# Reviewing a minibinder for a Verrucomicrobiota rhodanese domain protein

A loop phenylalanine, the second of an adjacent pair, is the landmark of this site on a rhodanese domain protein from Verrucomicrobiota. Aspartates follow it in the loop, and a neighboring helix presents basic and nonpolar side chains.

Target sequence: MMGSLAGSFVALRRAAAQYGCMIRYAALFVLFALSTAPFASAADPAPAAAAATFAAPKNISVDDADKLLKSNPKIVVIDVRTTDEFKAGHIPGAKNIDFFSDDFAKQLGALDKSQTYLVHCAAGGRSGKACKLIEQQQLLPSVYHLNEGFKAWEKAGKPVEK

Starting minibinder, 92 residues: DPQAELNEALTDELEPYEAQVRAGESSPELLAGLEGLLARFRELRAEVRRRLYAGGDGDVDYDEMVRVMLLNQAVYENIQEAELFIAIARSQ

Predicted starting complex, target first:
């Protein structure tokens, strides 16, 4: 009996560790959505209602993104390029969260969920994967994807900050 | 899945060191064990990060890329834990 209990504890710890990041992020975002409700009750979670699937990030063209940012200055631009790429030029007011950072998923999950975000990289590769992560892990409920990236933004002559 | 097996092994190996460090132990044997473990975690991180870089702008399966991104986070957290345990042990 004692060896069985010890084996069960080790098995549970291994399972949690193996899926700890992925399970923790998924479970945290379900619980986070519930905890953002005023006076959330631990006694009666409504997982279907609290776990309502966020809409997938919506692809948006360069011209529409420019119009969107001009009309809605509270929208937060997330540039997932490297720090060096960002310093070389970025969309005015953008915040940099490097796709290759060790804690990339944690940084996205820590963003204010009441805000709308516009996510981009250089050409859409990294940001497409970031948007898939956002969707699968339910990190953020309101996201636009500038899928043509900063290269298209620059080529269109849109505003750039250094 | 080799990435899942490696992450599980790292987590299992940290557990006994945490208990010893929290109990106030600081022997050279404990520190050498922790430093050896940290070196293995850094090798794993290098492997996982090679896969991350290969898939960044590349044409790879999005679902697999999400798994690689989450594993990278887990490995990073284990490295931070090992570094913390070393720092605590050296302070004792």
């Amino acid at each position: 009996m004692m060896g069985s209990l010890a084996g069960s504890f080790v098995a549970l710890r291994r399972a949690a560790a193996q899926y700890g990041c992925m399970i923790r992020y998924a479970a945290l975002f379900v619980l986070f959505a519930l905890s953002t409700a005023p006076f959330a009750s631990a006694a009666d979670p409504a997982p279907a209602a609290a776990a309502a699937t966020f809409a997938a990030p919506k692809n948006i063209s360069v011209d529409d993104a420019d119009k969107l940012l001009k009309s809605n200055p509270k929208i937060v631009v997330i540039d997932v390029r490297t720090t060096d790429e960002f310093k070389a030029g970025h969309i005015p007011g953008a915040k940099n969260i490097d796709f290759f950072s060790d804690d990339f998923a944690k940084q996205l999950g820590a963003l204010d969920k009441s805000q709308t975000y516009l996510v981009h990289c250089a050409a859409g590769g990294r940001s497409g994967k970031a948007c898939k992560l956002i969707e699968q892990q339910q990190l953020l409920p309101s996201v636009y994807h500038l899928n043509e990236g900063f290269k298209a933004w620059e080529k269109a002559g849109k505003p750039v900050e250094k | 899945d080799p990435q899942a097996e490696l992450n599980e092994a790292l987590t299992d190996e940290l557990e006994p060191y945490e208990a010893q460090v929290r109990a106030g132990e600081s022997s050279p044997e404990l520190l050498a064990g922790l430093e050896g473990l940290l070196a293995r975690f850094r090798e794993l991180r290098a492997e996982v990060r090679r896969r991350l870089y290969a898939g960044g702008d590349g044409d790879v399966d999005y679902d697999e890329m999400v798994r690689v991104m989450l594993l990278n986070q887990a490995v990073y957290e284990n490295i931070q834990e090992a570094e913390l345990f070393i720092a605590i042990a050296r302070s004792q």

All structures and binding effects described here are computed, and only experiments could confirm them.

In the starting model, Leu52 and Tyr53 of the binder's second helix rest against target Phe100, while binder Arg45 and Arg49 form salt bridges with target Asp102. The following turn reaches target Arg126 and Lys129. From the binder's third helix, Val66, Met69 and Leu70 gather around target Leu133. Each candidate is compared with the template, the best design so far.

## 1. E15D

E15D, in the binder's first helix, is predicted to boost binding greatly. Glu15 has no steady partner, whereas the shorter Asp15 forms a salt bridge with target Arg14. The pose shifts: binder Leu52 reaches target Phe99, binder Met69 meets target Lys129, and binder Gly56 gains a backbone-to-backbone hydrogen bond with target Arg126. Binder Asn72 loses its bond to the target's Asp102 side chain. The gain may owe more to this repositioning than to the new charge pair. This candidate becomes the template.

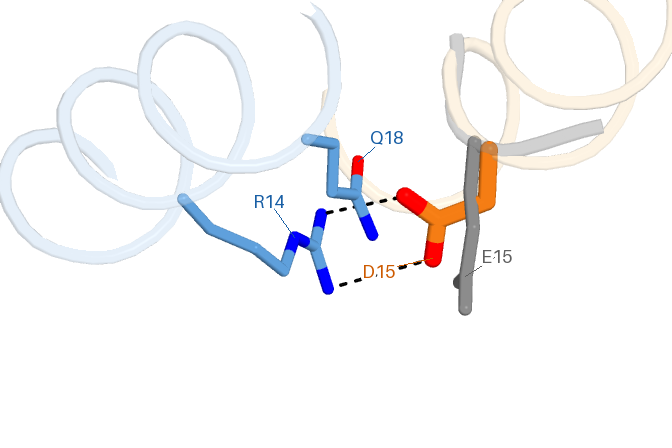
E15D near target Arg14 and Gln18, with the old side chain gray, the new one orange and target residues blue. The close-ups each come from a single predicted structure, whose polar contacts are dashed; the text goes by what most predictions agree on, which may be fewer bonds.

## 2. G56N

With G56N, at the end of the second helix, predicted affinity is lower. Asn56 hydrogen-bonds to target Lys129 but lacks glycine's backbone bond to target Arg126. Binder Asp57 also loses its salt bridge, hydrogen bond and packing with that arginine. Asparagine may be too bulky for the turn to sit closely, and the template keeps glycine.

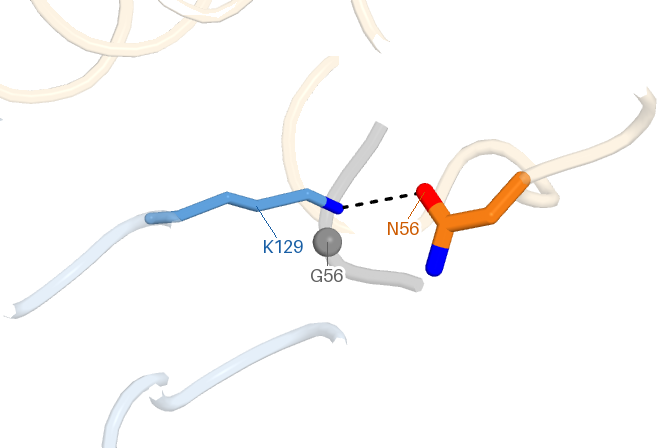
G56N beside target Lys129.

## 3. E18V/A23P/R49W

E18V/A23P/R49W is strongly disfavored by the calculation, which finds no reliable binding arrangement. In the template, Arg49 pairs with target Asp102 and hydrogen-bonds to the backbone of target Phe100, a combination that uncharged tryptophan cannot reproduce. Binder Glu18 and Ala23 have no steady target contacts, but proline could distort their helix. The blame cannot be assigned to one mutation.

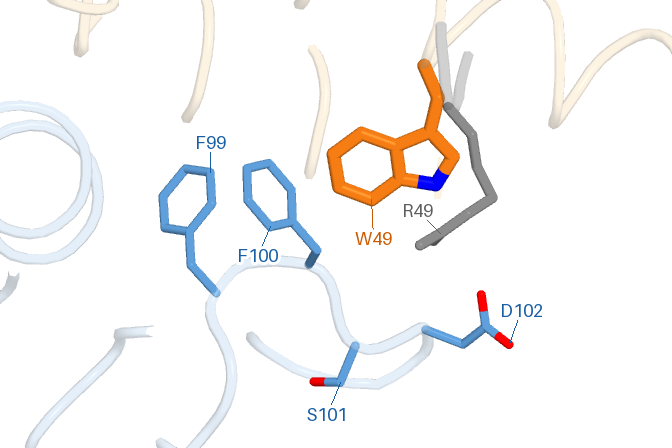
R49W laid onto the template's pose, near target Phe99, Phe100, Ser101 and Asp102.

## 4. E43G/Y62P

E43G/Y62P leaves predicted affinity about the same. Binder Tyr62, early in the third helix, lies against target Gly128, Lys129 and Lys132, while proline reaches only Lys132. Binder Asn72 loses its bond to the target's Ser101 backbone, and position 43 stays out of contact. The aromatic ring seems dispensable, and proline is often tolerated near the start of a helix. Neither mutation is kept.

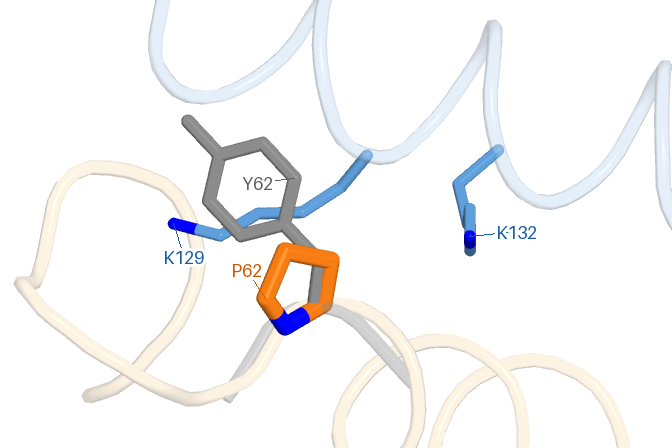
Y62P beside target Lys129 and Lys132.

## 5. L70R/Q73E

L70R/Q73E is expected to reduce affinity sharply, and the binder can no longer be placed with confidence. In the template's third helix, Leu70 contacts target Leu133 and Gln137, while Gln73 touches target Asp103 and hydrogen-bonds to the target's Lys106 backbone. Arginine would bring charge to a nonpolar contact, and glutamate would put an acid beside an acid. Either could be responsible.

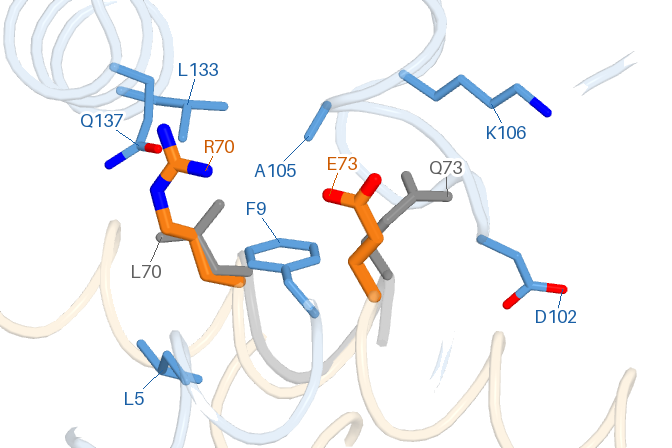
L70R/Q73E laid onto the template's pose, with target residues including Asp102, Lys106, Leu133 and Gln137.

## 6. V66P/R67L

Predicted affinity is far lower for V66P/R67L, with no dependable pose. Binder Val66 normally nestles among target Lys132, Leu133 and Gln136, whereas binder Arg67 has no steady partner. Proline here lies deeper in the third helix than at position 62, so it plausibly disrupts the helical backbone, although R67L may contribute.

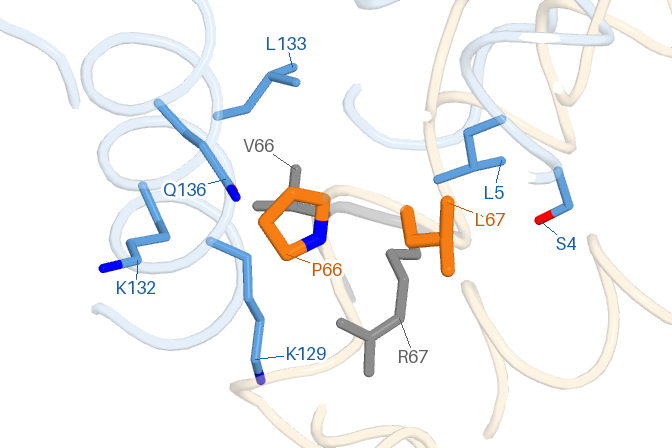
V66P/R67L laid onto the template's pose, with target residues including Lys132, Leu133 and Gln136.

## 7. N72S/F85G

The calculation heavily disfavors N72S/F85G, both in the third helix, and leaves the pose uncertain. Binder Asn72 hydrogen-bonds to the backbone of target Ser101 and Asp102, which serine may be too short to reach. Binder Phe85 has no lasting target contact, but replacing it with flexible glycine could weaken the binder's own fold.

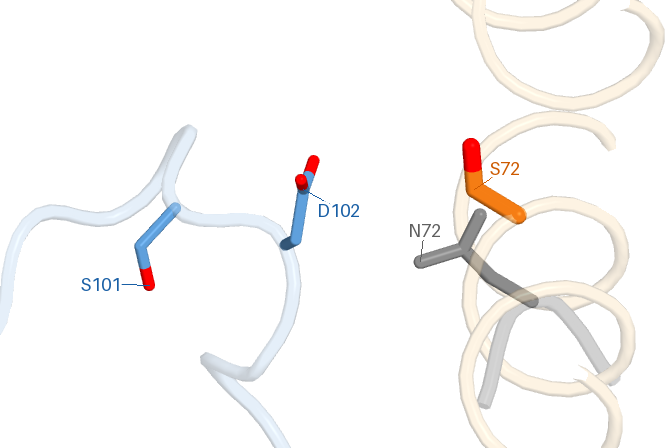
N72S beside target Ser101 and Asp102.

## 8. F85L

F85L alone is predicted to diminish binding. Neither side chain steadily touches the target, yet the pose shifts. Binder Asn72 trades its bond to the target's Ser101 backbone for one to Asp102, binder Tyr76 leaves target Asp103, and binder Arg51 meets target Leu31. These contacts do not clearly explain the loss, which may reflect altered packing within the binder.

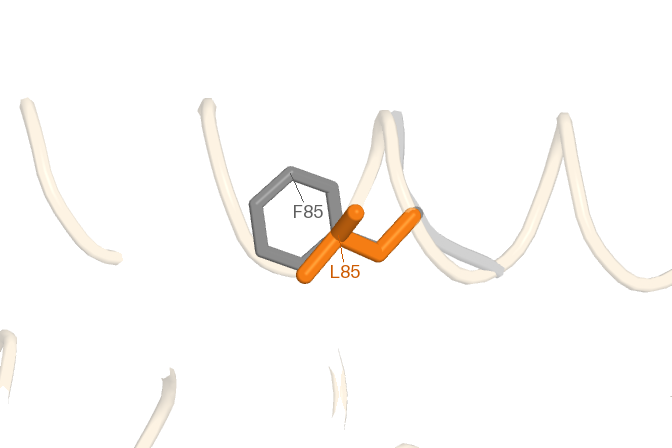
F85L, with no target residue near enough to draw.

## 9. R45A/A74I/F85Y

R45A/A74I/F85Y is expected to reduce affinity greatly, and no trustworthy complex emerges. Alanine cannot make the salt bridge between binder Arg45 and target Asp102, or offer a side-chain hydrogen bond in its place. Binder positions 74 and 85 lack steady target contacts in the template, though larger side chains there could disturb the helical bundle. The effects cannot be separated.

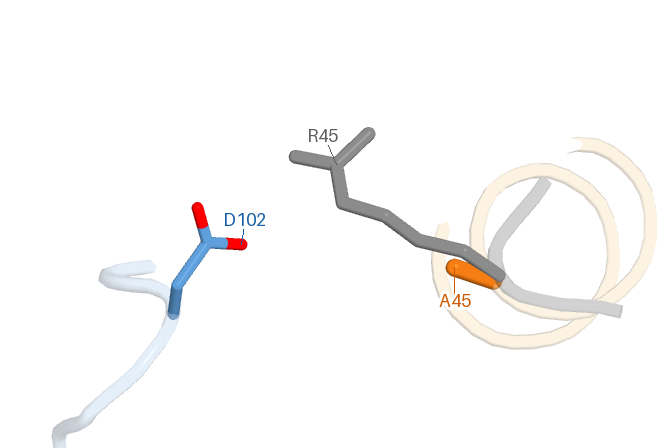
R45A laid onto the template's pose, near target Asp102.

## 10. L10M/G56A

The modelled interface improves with L10M/G56A. Binder Ala56 preserves glycine's backbone hydrogen bonds to target Arg126 and Lys129 and adds packing against target Phe99, Phe100 and Arg126. A methyl group seems small enough to fill this space without displacing the turn. Binder position 10 stays off the interface, making alanine the likelier contributor, though it is not tested alone. Both mutations enter the template.

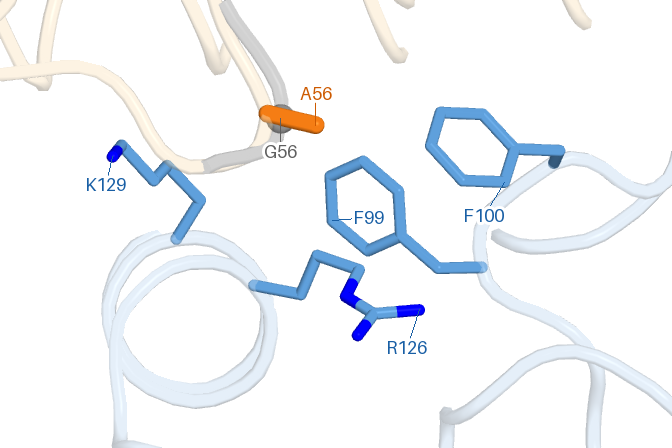
G56A among target Phe99, Phe100, Arg126 and Lys129.

## 11. Y62Q

Predicted binding is essentially unchanged by Y62Q. Glutamine retains contact with target Lys132 and gives up Gly128 and Lys129, as proline does. This again suggests that the ring's wider coverage adds little. The template keeps Tyr62.

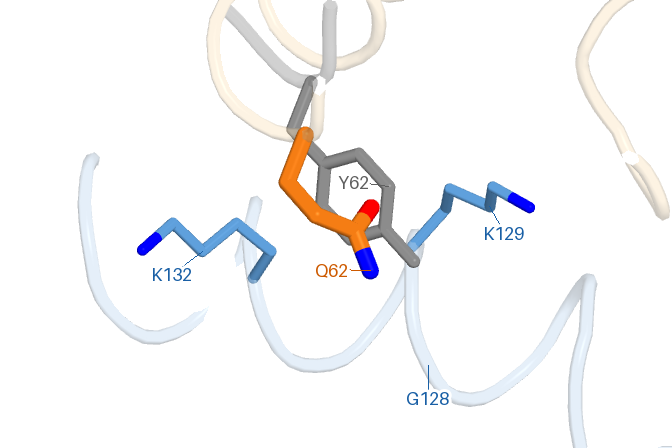
Y62Q beside target Gly128, Lys129 and Lys132.

## 12. M10N/D15E/A74S

M10N/D15E/A74S is neither favored nor disfavored by the calculation and is not adopted. None of these binder positions holds a steady target contact before or after. Asp15 no longer pairs with target Arg14 in this template, which may explain why glutamate returns without evident cost.

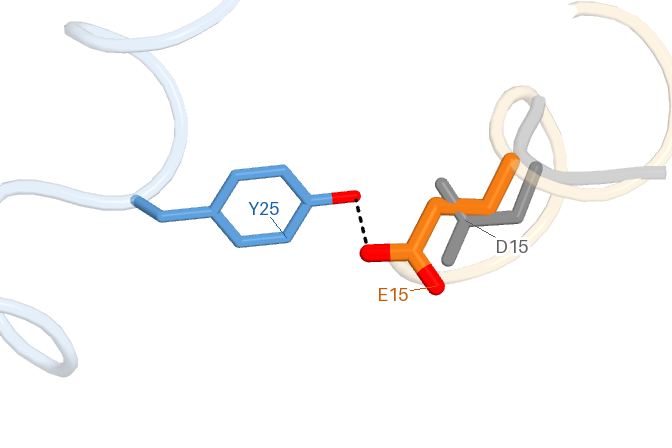
D15E near target Tyr25.

## 13. E8Q/A56M

The modelled interface deteriorates severely with E8Q/A56M. Binder Met56 touches target Phe99, Phe100, Arg126 and Lys129 but loses alanine's backbone hydrogen bonds, and binder Asp57 lets go of target Arg126 entirely. Binder position 8 remains out of contact. The resemblance to G56N suggests that a large residue at 56 pries the turn away.

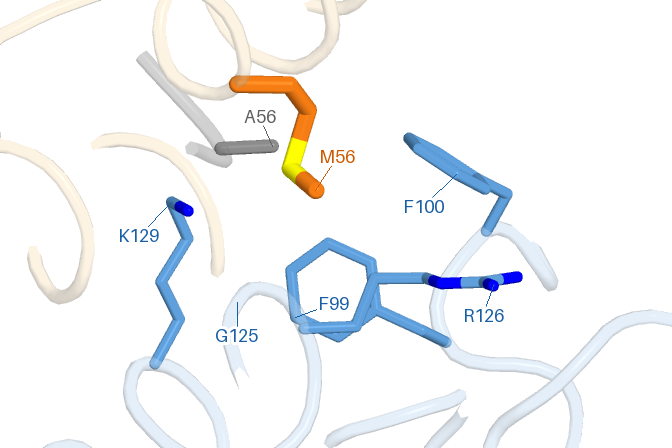
A56M among target Phe99, Phe100, Gly125, Arg126 and Lys129.

## 14. A74S

A74S makes no appreciable difference to predicted affinity. Neither small side chain engages the target from this third-helix position. Binder Gln73 stops packing against target Lys106 as the pose shifts, apparently at little cost. Alanine stays in the template.

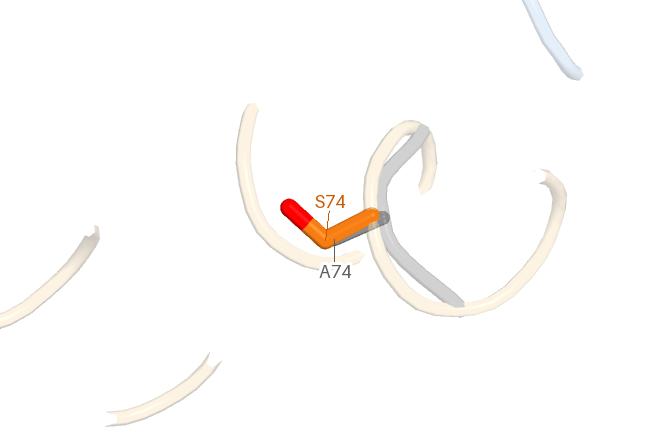
A74S, with no target residue close enough to show.

## 15. D15E/R45H/E81H

D15E/R45H/E81H is expected to enhance affinity. Binder Glu15 lies against target Phe9, where aspartate has no steady contact, perhaps because its extra methylene extends its reach. Binder His45 replaces the salt bridge to target Asp102 with a hydrogen bond, and position 81 stays off the interface.

Elsewhere, binder Asn72 switches from the backbone of target Asp102 to its side chain, while binder Met69 and Gln73 lose packing with target Lys129 and Lys106, respectively. No single mutation can take the credit, and all three join the template.

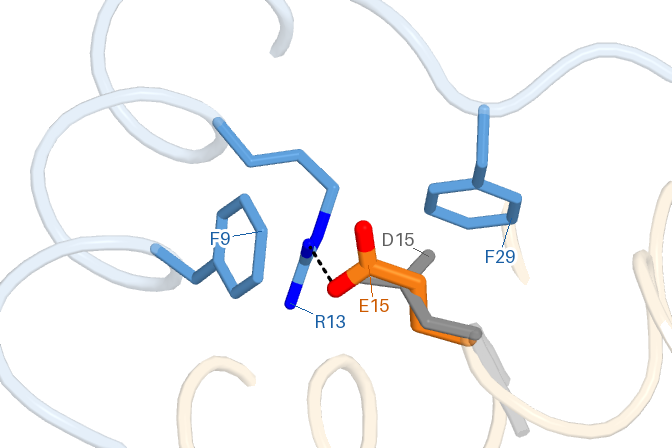
D15E near target Phe9, Arg13 and Phe29.

## 16. L52Q/E77T

L52Q/E77T is predicted to diminish binding sharply. Binder Leu52 covers target Phe99 and Phe100, and glutamine exchanges that packing for a hydrogen bond to the Phe99 backbone. Binder Asp57 also loses packing with target Arg126, although binder Gln73 regains it with target Lys106. Binder Thr77 only grazes target Ala17, where glutamate has no steady contact. The probable cost is putting a polar amide in place of nonpolar cover for the rings.

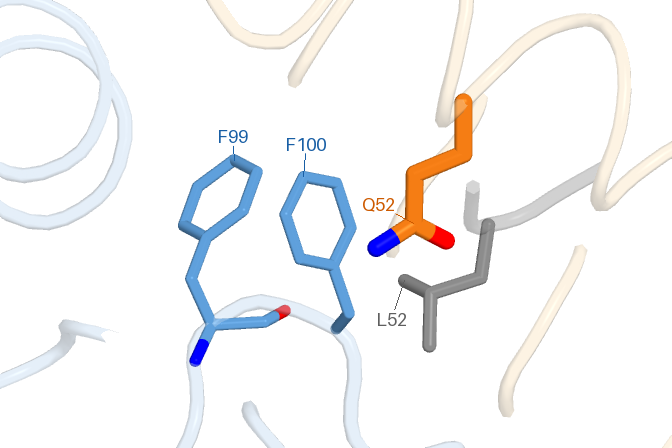
L52Q beside target Phe99 and Phe100.

## 17. Y62W/L70T

With Y62W/L70T, predicted affinity is much lower and the binder adopts a different pose. Tryptophan contacts target Gly128, Lys129 and Lys132, just as tyrosine does. Binder Thr70 hydrogen-bonds to target Gln137 but loses leucine's packing there and against target Leu133. Position 62 tolerates other changes, so L70T is the stronger suspect, though tryptophan's bulk may also matter.

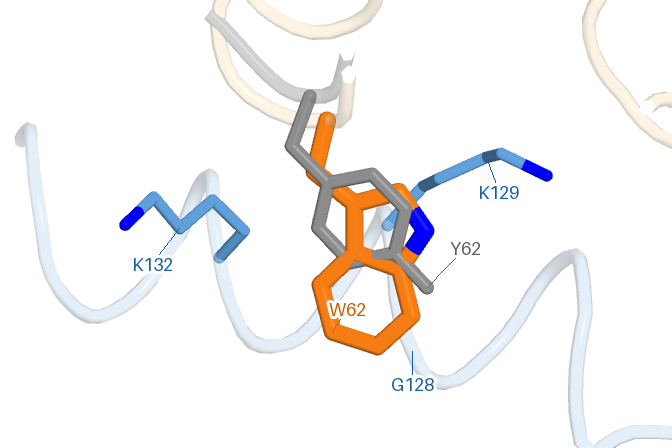
Y62W beside target Gly128, Lys129 and Lys132.

## 18. R22K

Predicted affinity holds about level with R22K. This first-helix mutation conserves positive charge, and neither residue has a steady target partner. Binder Met69 regains contact with target Lys129 without apparent benefit, so the template stands.

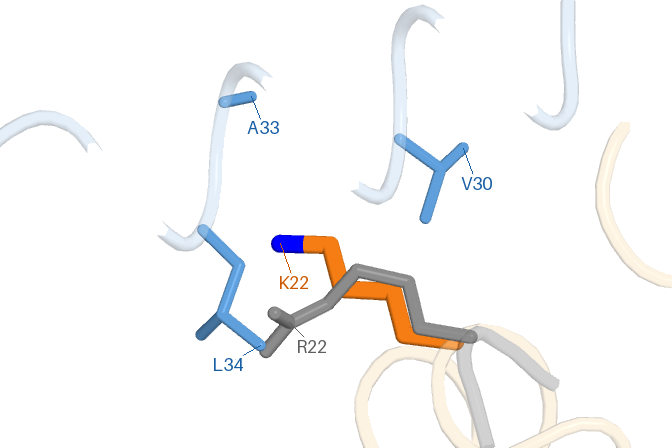
R22K near target Val30, Ala33 and Leu34.

## The resulting design and what the target wants

The best design is candidate 15: DPQAELNEAMTDELEPYEAQVRAGESSPELLAGLEGLLARFRELHAEVRRRLYAGADGDVDYDEMVRVMLLNQAVYENIQHAELFIAIARSQ

It differs from the start by L10M/R45H/G56A/E81H, with position 15 back at glutamate. Its predicted affinity is far higher than the starting design's, and its interface is modelled with confidence.

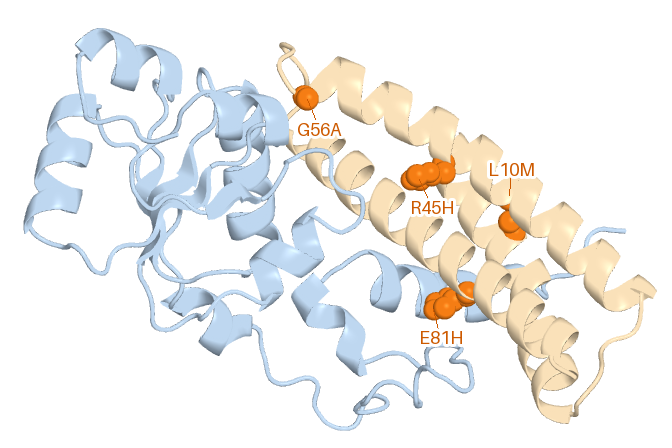
The final complex, with the target pale blue, the binder pale orange and side chains that differ from the start as orange spheres.

The predictions favor nonpolar cover for target Phe99 and Phe100, centered on binder Leu52, followed by a closely fitting turn. A small residue at binder position 56, alanine in the best design, lets the backbone bond to target Arg126 and Lys129 while binder Asp57 pairs with the arginine. They also favor hydrogen-bond donors at binder positions 45, 49 and 72 around target Asp102, and hydrophobic side chains at 66, 69 and 70 around target Leu133, although support for both comes from modelled contacts and combined mutations.

Binder position 62 tolerates smaller residues, while binder Phe85 is worth keeping despite lying outside the interface. The calculations argue against bulk at 56 and, less directly, against polar replacements at 52 or 70 and proline deep within a helix.